Sequence changes in a nanobody modelled against FKBP1A

The target is peptidyl-prolyl cis-trans isomerase FKBP1A: MGVQVETISSGDGRTFPKRGQTCVVHYTGMLEDGKKFDSSRDRNKPFKFTLGKQEVIRGWEEGVAQMSVGQRAKLIISPDYAYGATGHPGIIPPHATLVFDVELLKLE

The starting binder, a nanobody numbered sequentially along its chain, is: EVQLVESGGGLVQAGESLRLSCAASGSISGILIMGWYRQPPGKQREGVAAILAMGGTWYAESVKGRFAISKANAKNTVYLQMNSLRPEDTAVYYCKVQTEEGDYWGQGTQVTVSS

In silico complex, binder last:
Amino acid sequence: MGVQVETISSGDGRTFPKRGQTCVVHYTGMLEDGKKFDSSRDRNKPFKFTLGKQEVIRGWEEGVAQMSVGQRAKLIISPDYAYGATGHPGIIPPHATLVFDVELLKLE
Amino acid sequence: EVQLVESGGGLVQAGESLRLSCAASGSISGILIMGWYRQPPGKQREGVAAILAMGGTWYAESVKGRFAISKANAKNTVYLQMNSLRPEDTAVYYCKVQTEEGDYWGQGTQVTVSS
Repeated sequence: MGVQVETISSGDGRTFPKRGQTCVVHYTGMLEDGKKFDSSRDRNKPFKFTLGKQEVIRGWEEGVAQMSVGQRAKLIISPDYAYGATGHPGIIPPHATLVFDVELLKLE
Repeated sequence: EVQLVESGGGLVQAGESLRLSCAASGSISGILIMGWYRQPPGKQREGVAAILAMGGTWYAESVKGRFAISKANAKNTVYLQMNSLRPEDTAVYYCKVQTEEGDYWGQGTQVTVSS
């Protein structure tokens, strides 16, 4: 339950996002079977969100907060921290566990 | 309390464009998905387009390449640009916002496309 953070590449180990800071990331979102449903890398444009403003799913709020600048990690997110029982037909199945490859590029 | 205010519907000729917008008012947090559904005359409501909190989009096959969904997070507003409209796009279009606390629907706006 929740979010599991598995490091792919280490960050600086000391600069972590605080509530109110803008996180600048690249990500690829996948279903549990590996099917990609979204990626900022395909758009060649980093995604930005402000930590603590509930602009992203809860798994990102808690998972990215554990990452230091420069870190790339796999976030494995249970349905209750993602899109829940409802999902959306055609993109996120009901009760979907999601896997995100996230790289924390910088804080602003 | 969240209220969804839709605008932009109307009567147009085939081949023309319309832009729908839906503004969420009130205190809103935890938005997961924003989207558009439509109900053609005599048919069941069907999904048209959706945008995830983090930006990923989905489109029904019948509208791909003609419709574009976007959002303005600072305004809690979702948009549907509808190009190359066809008579079969005639429907009541509904905005839907899915949040961690529940789902909200707009009242619907009529789009009528004449040949």

Nothing here has been measured; all structures and effects on binding are model predictions.

1. A53D, in CDR2, is predicted to be affinity-neutral. Ala53 only grazes the target, whereas Asp53 rests against target Val56 and Tyr83 and hydrogen-bonds to Tyr83 and the Ile57 backbone. The cost of burying a charge may offset these bonds. The starting design remains the parent sequence.

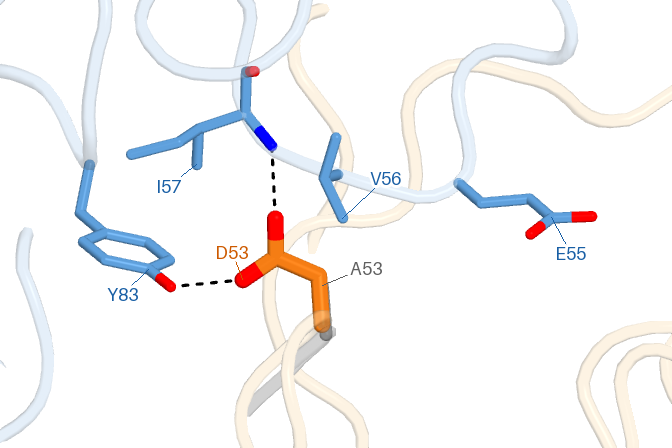
A53D beside target Glu55, Val56, Ile57 and Tyr83, with the old side chain gray, the new one orange and the target's residues blue. Dashes in these pictures mark polar contacts in a single prediction; only those that persist from model to model count as bonds in the text.

2. The K96R mutant, altered in CDR3, is predicted to bind worse and is dropped. Lys96 has no stable contact, and the longer arginine merely brushes target Thr86, His88 and Pro89. Meanwhile, binder Met54 loses target Ile57 and binder Trp58 loses target His88, which may account for the decline.

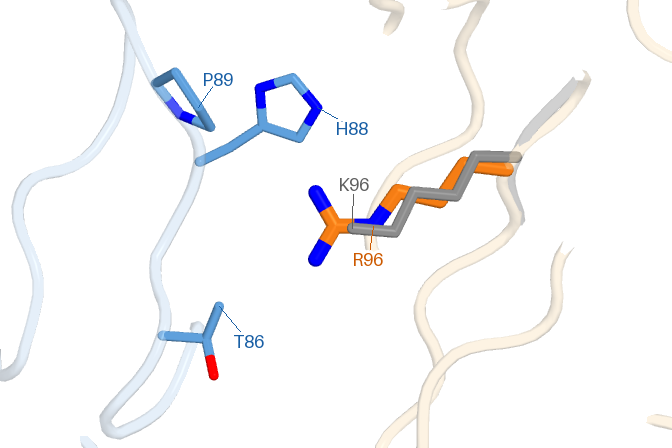
K96R with target Thr86, His88 and Pro89.

3. With S29G in CDR1 and A50S, M54R and G56T in CDR2, the modelled interaction is far weaker, and the parent sequence stands. No reliable complex emerges. Binder Met54 normally lies among target Phe47, Val56, Ile57, Trp60 and Phe100, a hydrophobic pocket that probably suits arginine poorly, although no change is isolated.

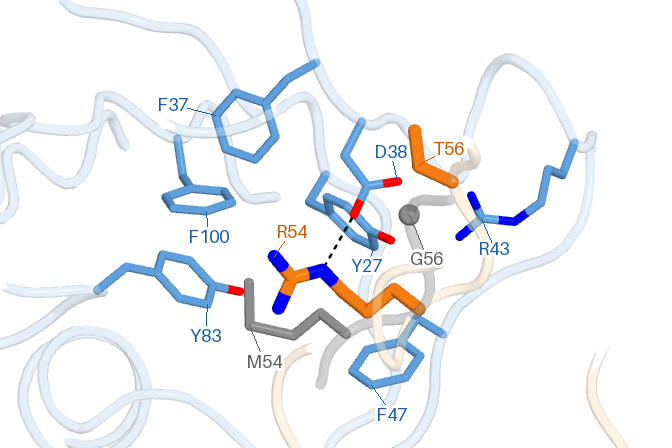
M54R and G56T with target Tyr27, Phe37, Asp38, Arg43, Phe47, Tyr83 and Phe100.

4. The G55N change, in CDR2, is predicted to help binding and enters the parent sequence. Gly55 skims target Asp38, and Asn55 adds only a faint touch on target Phe47. These contacts do not explain the gain.

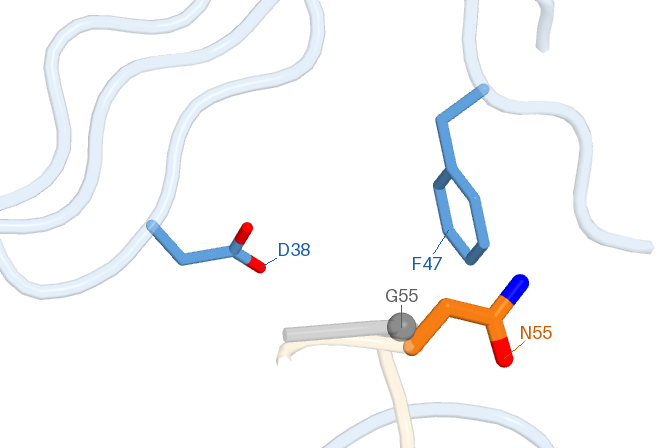
G55N with target Asp38 and Phe47.

5. Relative to the parent sequence, G30V in CDR1 and E100Y in CDR3 strengthen the predicted association, and both are retained. Val30 leans on target Gln54, replacing the glycine's backbone hydrogen bond, and binder Ser29 also loses its bond to that residue. Glu100 hardly reaches target Arg58, but Tyr100 lies against it and hydrogen-bonds to the backbone of target Arg58, Tyr81 and Ala82. The tyrosine is the more plausible contributor, though the pair is not separated here.

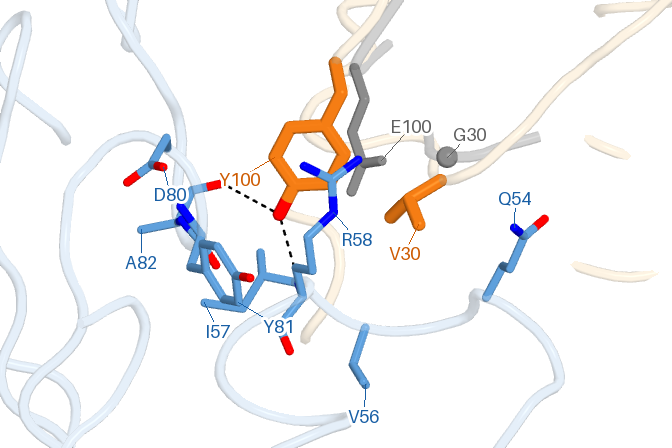
E100Y and G30V with target Gln54, Arg58, Tyr81 and Ala82.

6. After S29L and L32S in CDR1 and N55E and G56Q in CDR2, the binder is expected to bind far more loosely, so none is kept. Leu29 stays peripheral, Ser32 still meets target Tyr83, and Glu55 of the binder makes no lasting contact. Gln56 engages target Phe37 and Asp38 but forfeits the glycine's backbone bond to Asp38. Binder Tyr37 and Met54 also lose their bonds to target His88 and Tyr27, respectively. A bulkier CDR2 turn may seat the loop poorly.

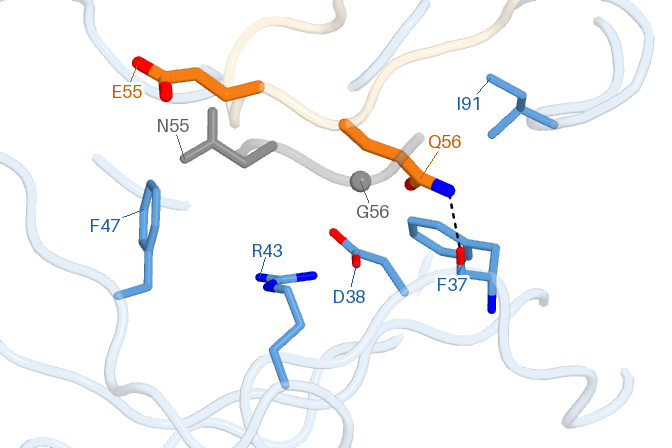
G56Q and N55E with target Phe37, Asp38, Arg43 and Phe47.

7. A53D, applied to the current parent sequence, is predicted to be affinity-reducing and is not adopted. The aspartate again turns glancing contacts into bonds with target Tyr83 and the Ile57 backbone, while binder Leu52 loses target Ile92 and binder Met54 trades target Val56 for Tyr27. Since this change was neutral earlier, its value appears to depend on the surrounding sequence.

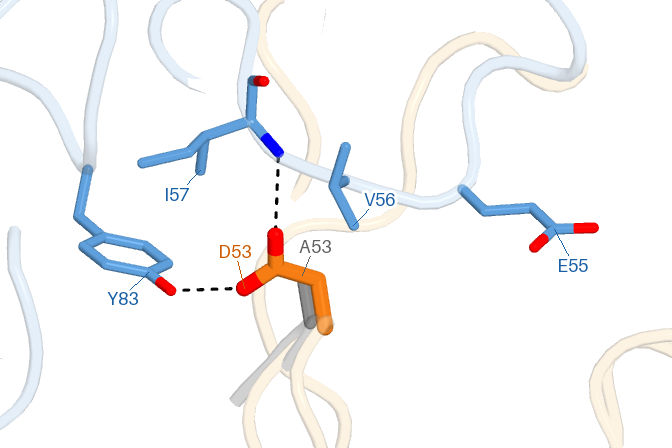
A53D with target Glu55, Val56, Ile57 and Tyr83.

8. The Y100Q mutant is predicted to bind worse and is set aside. Glutamine scarcely touches target Arg58 and makes none of the tyrosine's bonds to the target backbone. This suggests that the ring supplies useful reach and a flat surface for the arginine.

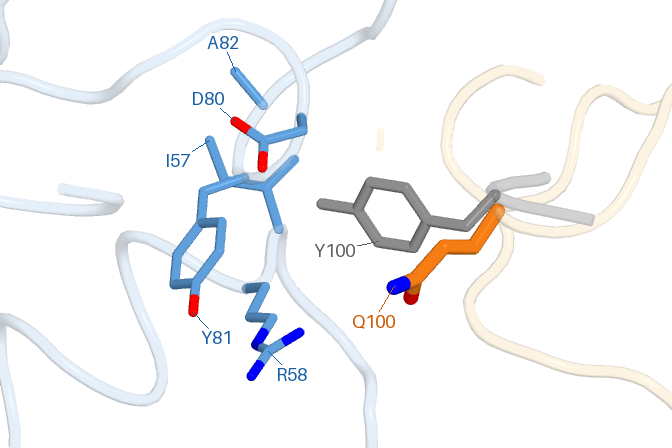
Y100Q with target Arg58, Tyr81 and Ala82.

9. With V30G, A53D, N55G and K96R together, the modelled interaction gains strength, and this mutant becomes the parent sequence. The restored glycines touch the target only lightly. Asp53 makes its bonds to target Tyr83 and the Ile57 backbone, and Arg96, unlike the lysine, now hydrogen-bonds to the backbone of target Gly87. Binder Leu32 also gains target Ile57. Neither A53D nor K96R helped alone, so the benefit seems to arise from the combination; Gly55 might let CDR2 accommodate the aspartate.

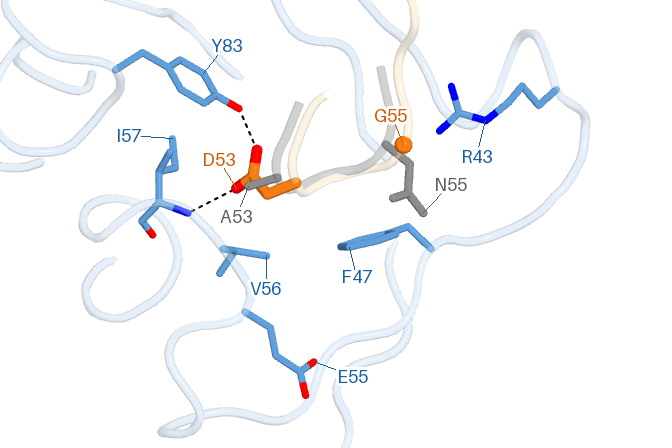
A53D and N55G with target Arg43, Phe47, Val56, Ile57 and Tyr83.

10. The changes L52F, D53S, G55D and R96K are predicted to hurt binding severely and are discarded. Phe52 exchanges target Phe37 for Ile92, and Asp55 remains marginal. Ser53 bonds to the backbone of target Glu55 in place of Ile57 and Tyr83, while Lys96 loses the bond to target Gly87. Several anchors disappear at once, so the loss cannot be assigned to one change.

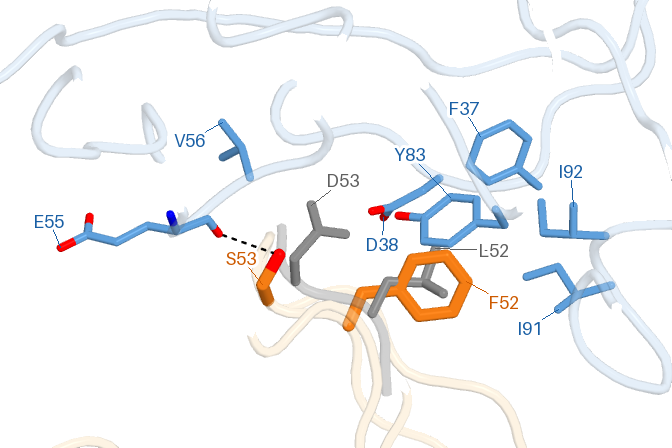
L52F and D53S with target Phe37, Glu55, Tyr83, Ile91 and Ile92.

11. Relative to the parent sequence, D53G greatly weakens the predicted association and is rejected. Glycine retains none of the aspartate's contacts with target Val56, Ile57 and Tyr83. Binder Met54 also loses target Ile57, and binder Asp103 its bond to target Thr86. In this background Asp53 appears to be an anchor, though glycine's flexibility may add to the loss.

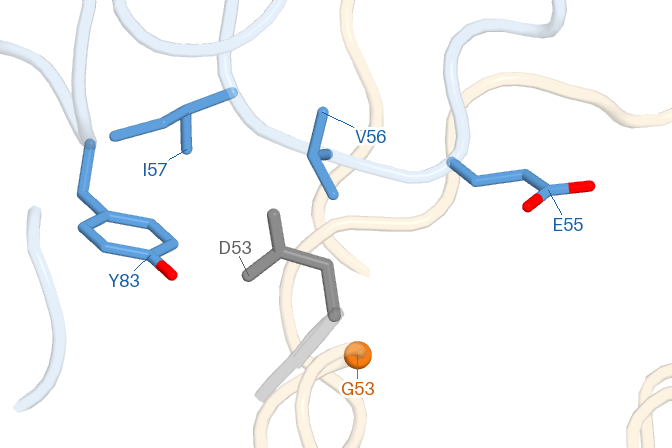
D53G with target Glu55, Val56, Ile57 and Tyr83.

12. After D53W and G55A, the binder is expected to bind much more loosely, and the parent sequence is unchanged. Ala55 makes no persistent contact. Trp53 keeps a bond to target Tyr83 and spreads across target Phe47, Val56, Ile57 and Trp60, but lacks the Ile57 backbone bond. Binder Met54 loses target Ile57 and Trp60, suggesting that the large ring competes with it for the pocket.

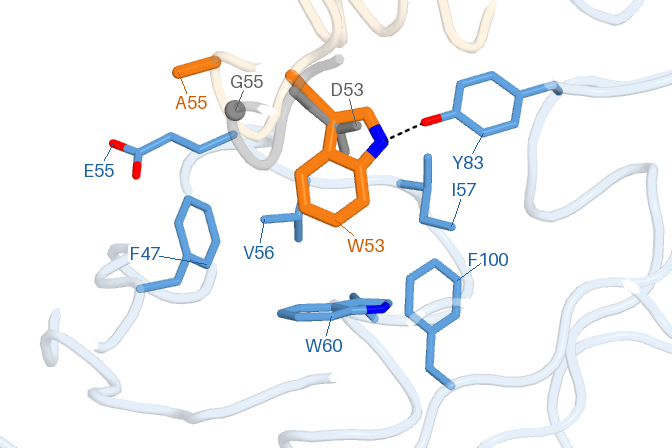
D53W and G55A with target Phe47, Val56, Ile57, Trp60 and Tyr83.

13. L32I with Y100R is predicted to be strongly affinity-reducing and is not retained. Ile32 preserves the contacts with target Ile57 and Tyr83, and Arg100 those with target Gln54, Val56 and Arg58, so the local contacts explain little. Repulsion from target Arg58 is possible, and binder Arg96 and Asp103 lose their bonds to target Gly87 and Thr86.

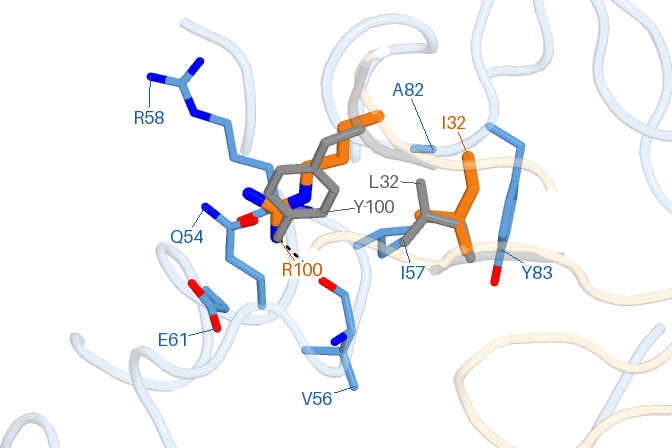
Y100R and L32I with target Gln54, Val56, Ile57, Arg58 and Tyr83.

14. The mutant carrying L52F and Y100Q is predicted to bind far worse and is dropped. The model cannot place it with confidence. Leu52 ordinarily fits against target Phe37, Tyr83 and Ile91, where a rigid ring may be awkward, and Y100Q was already unfavorable alone.

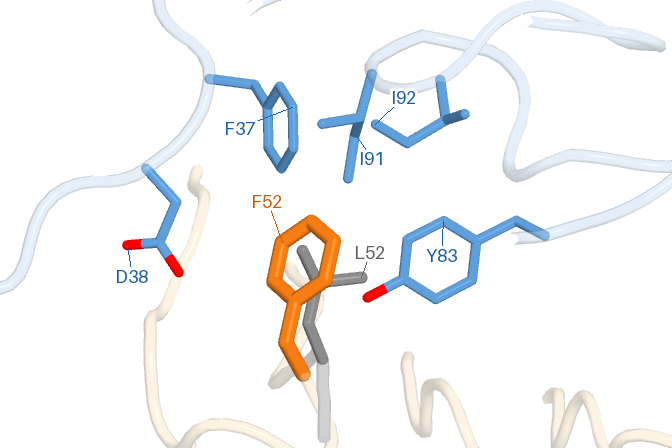
L52F with target Phe37, Tyr83 and Ile91.

15. With W58Y, in CDR2, the modelled interaction loses strength, so the tryptophan stays. Trp58 covers target His88, Gly90 and Ile91 and bonds to the Gly90 backbone. The smaller tyrosine keeps Ile91 but turns toward target Phe37, bonding to its backbone, while binder Leu52 loses target Tyr83 and Ile91. The broader indole probably fits this target loop better.

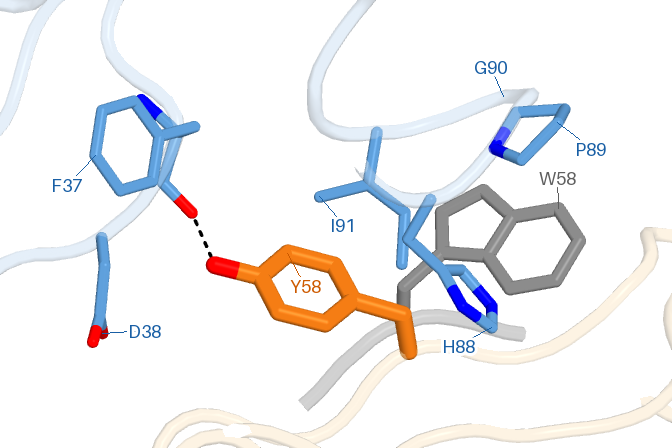
W58Y with target Phe37, His88, Gly90 and Ile91.

16. The Q98V change, in CDR3, is predicted to hurt binding and is not carried forward. Gln98 rests on target Tyr83 and hydrogen-bonds to its backbone, whereas valine makes no regular contact. It is presumably too short, and its side chain cannot form the bond.

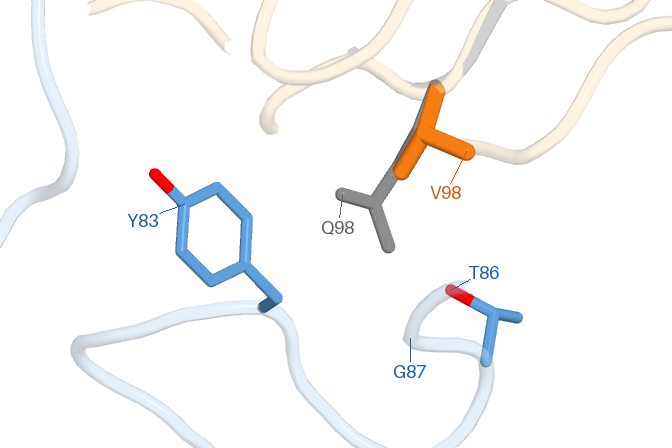
Q98V with target Tyr83, Thr86 and Gly87.

17. Relative to the parent sequence, S29Y, G30P, L32F and Y100V weaken the predicted association sharply and are rejected. No dependable binding geometry is found. Proline may distort CDR1, phenylalanine may crowd Leu32's place against target Ile57 and Tyr83, and valine lacks the reach of Tyr100, but their effects cannot be separated.

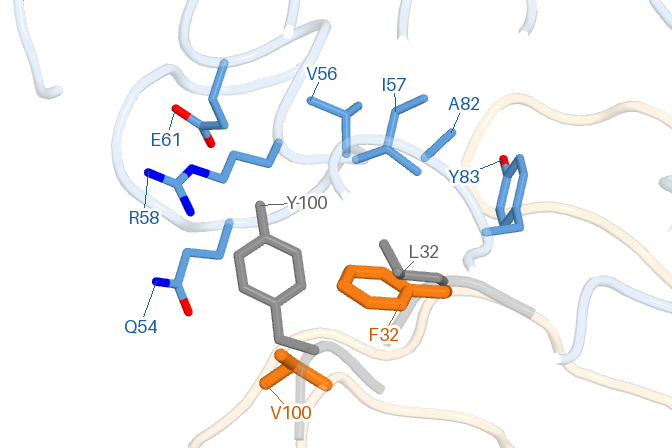
L32F and Y100V with target Gln54, Val56, Ile57, Arg58 and Tyr83.

The best design overall is mutant 9, which differs from the start by A53D, K96R and E100Y and is predicted, in a confidently modelled complex, to bind far better: EVQLVESGGGLVQAGESLRLSCAASGSISGILIMGWYRQPPGKQREGVAAILDMGGTWYAESVKGRFAISKANAKNTVYLQMNSLRPEDTAVYYCRVQTYEGDYWGQGTQVTVSS

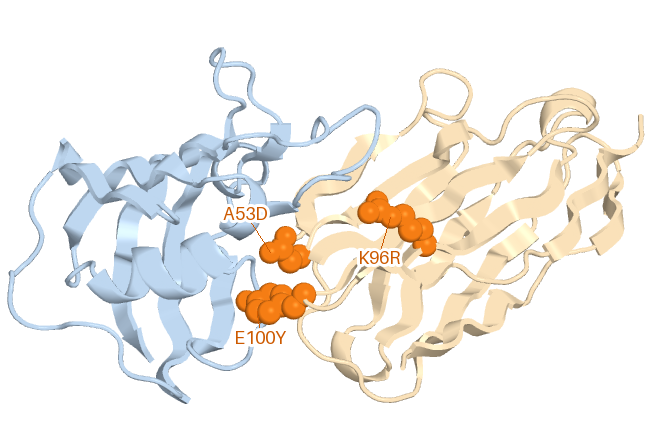
The whole final complex, with the target pale blue, the binder pale orange and the side chains that differ from the start as orange spheres.

The predictions favor a binder whose CDR2 fills the hydrophobic pocket of FKBP1A. Binder Met54 lies among target Tyr27, Phe47, Ile57, Trp60 and Phe100, and Asp53 beside it bonds to target Tyr83 and the Ile57 backbone. Binder Leu32, Ile33 and Leu52 surround target Tyr83 with aliphatic side chains, Trp58 covers the target loop from His88 to Ile91, and Gly56 offers its backbone to target Asp38. In CDR3, the predictions favor tyrosine at position 100 against target Arg58, and long polar side chains, Gln98 and Arg96, that reach the backbone of target Tyr83 and Gly87. Asp53 and Arg96 are favored only in combination, with Tyr100 present and glycines at positions 30 and 55.

The clearest changes to avoid are those that remove or shrink the side chains at binder positions 53, 58, 98 and 100. Added bulk at 52, 53 or 56 and arginine at 54 or 100 also accompany large predicted losses, though only alongside other changes.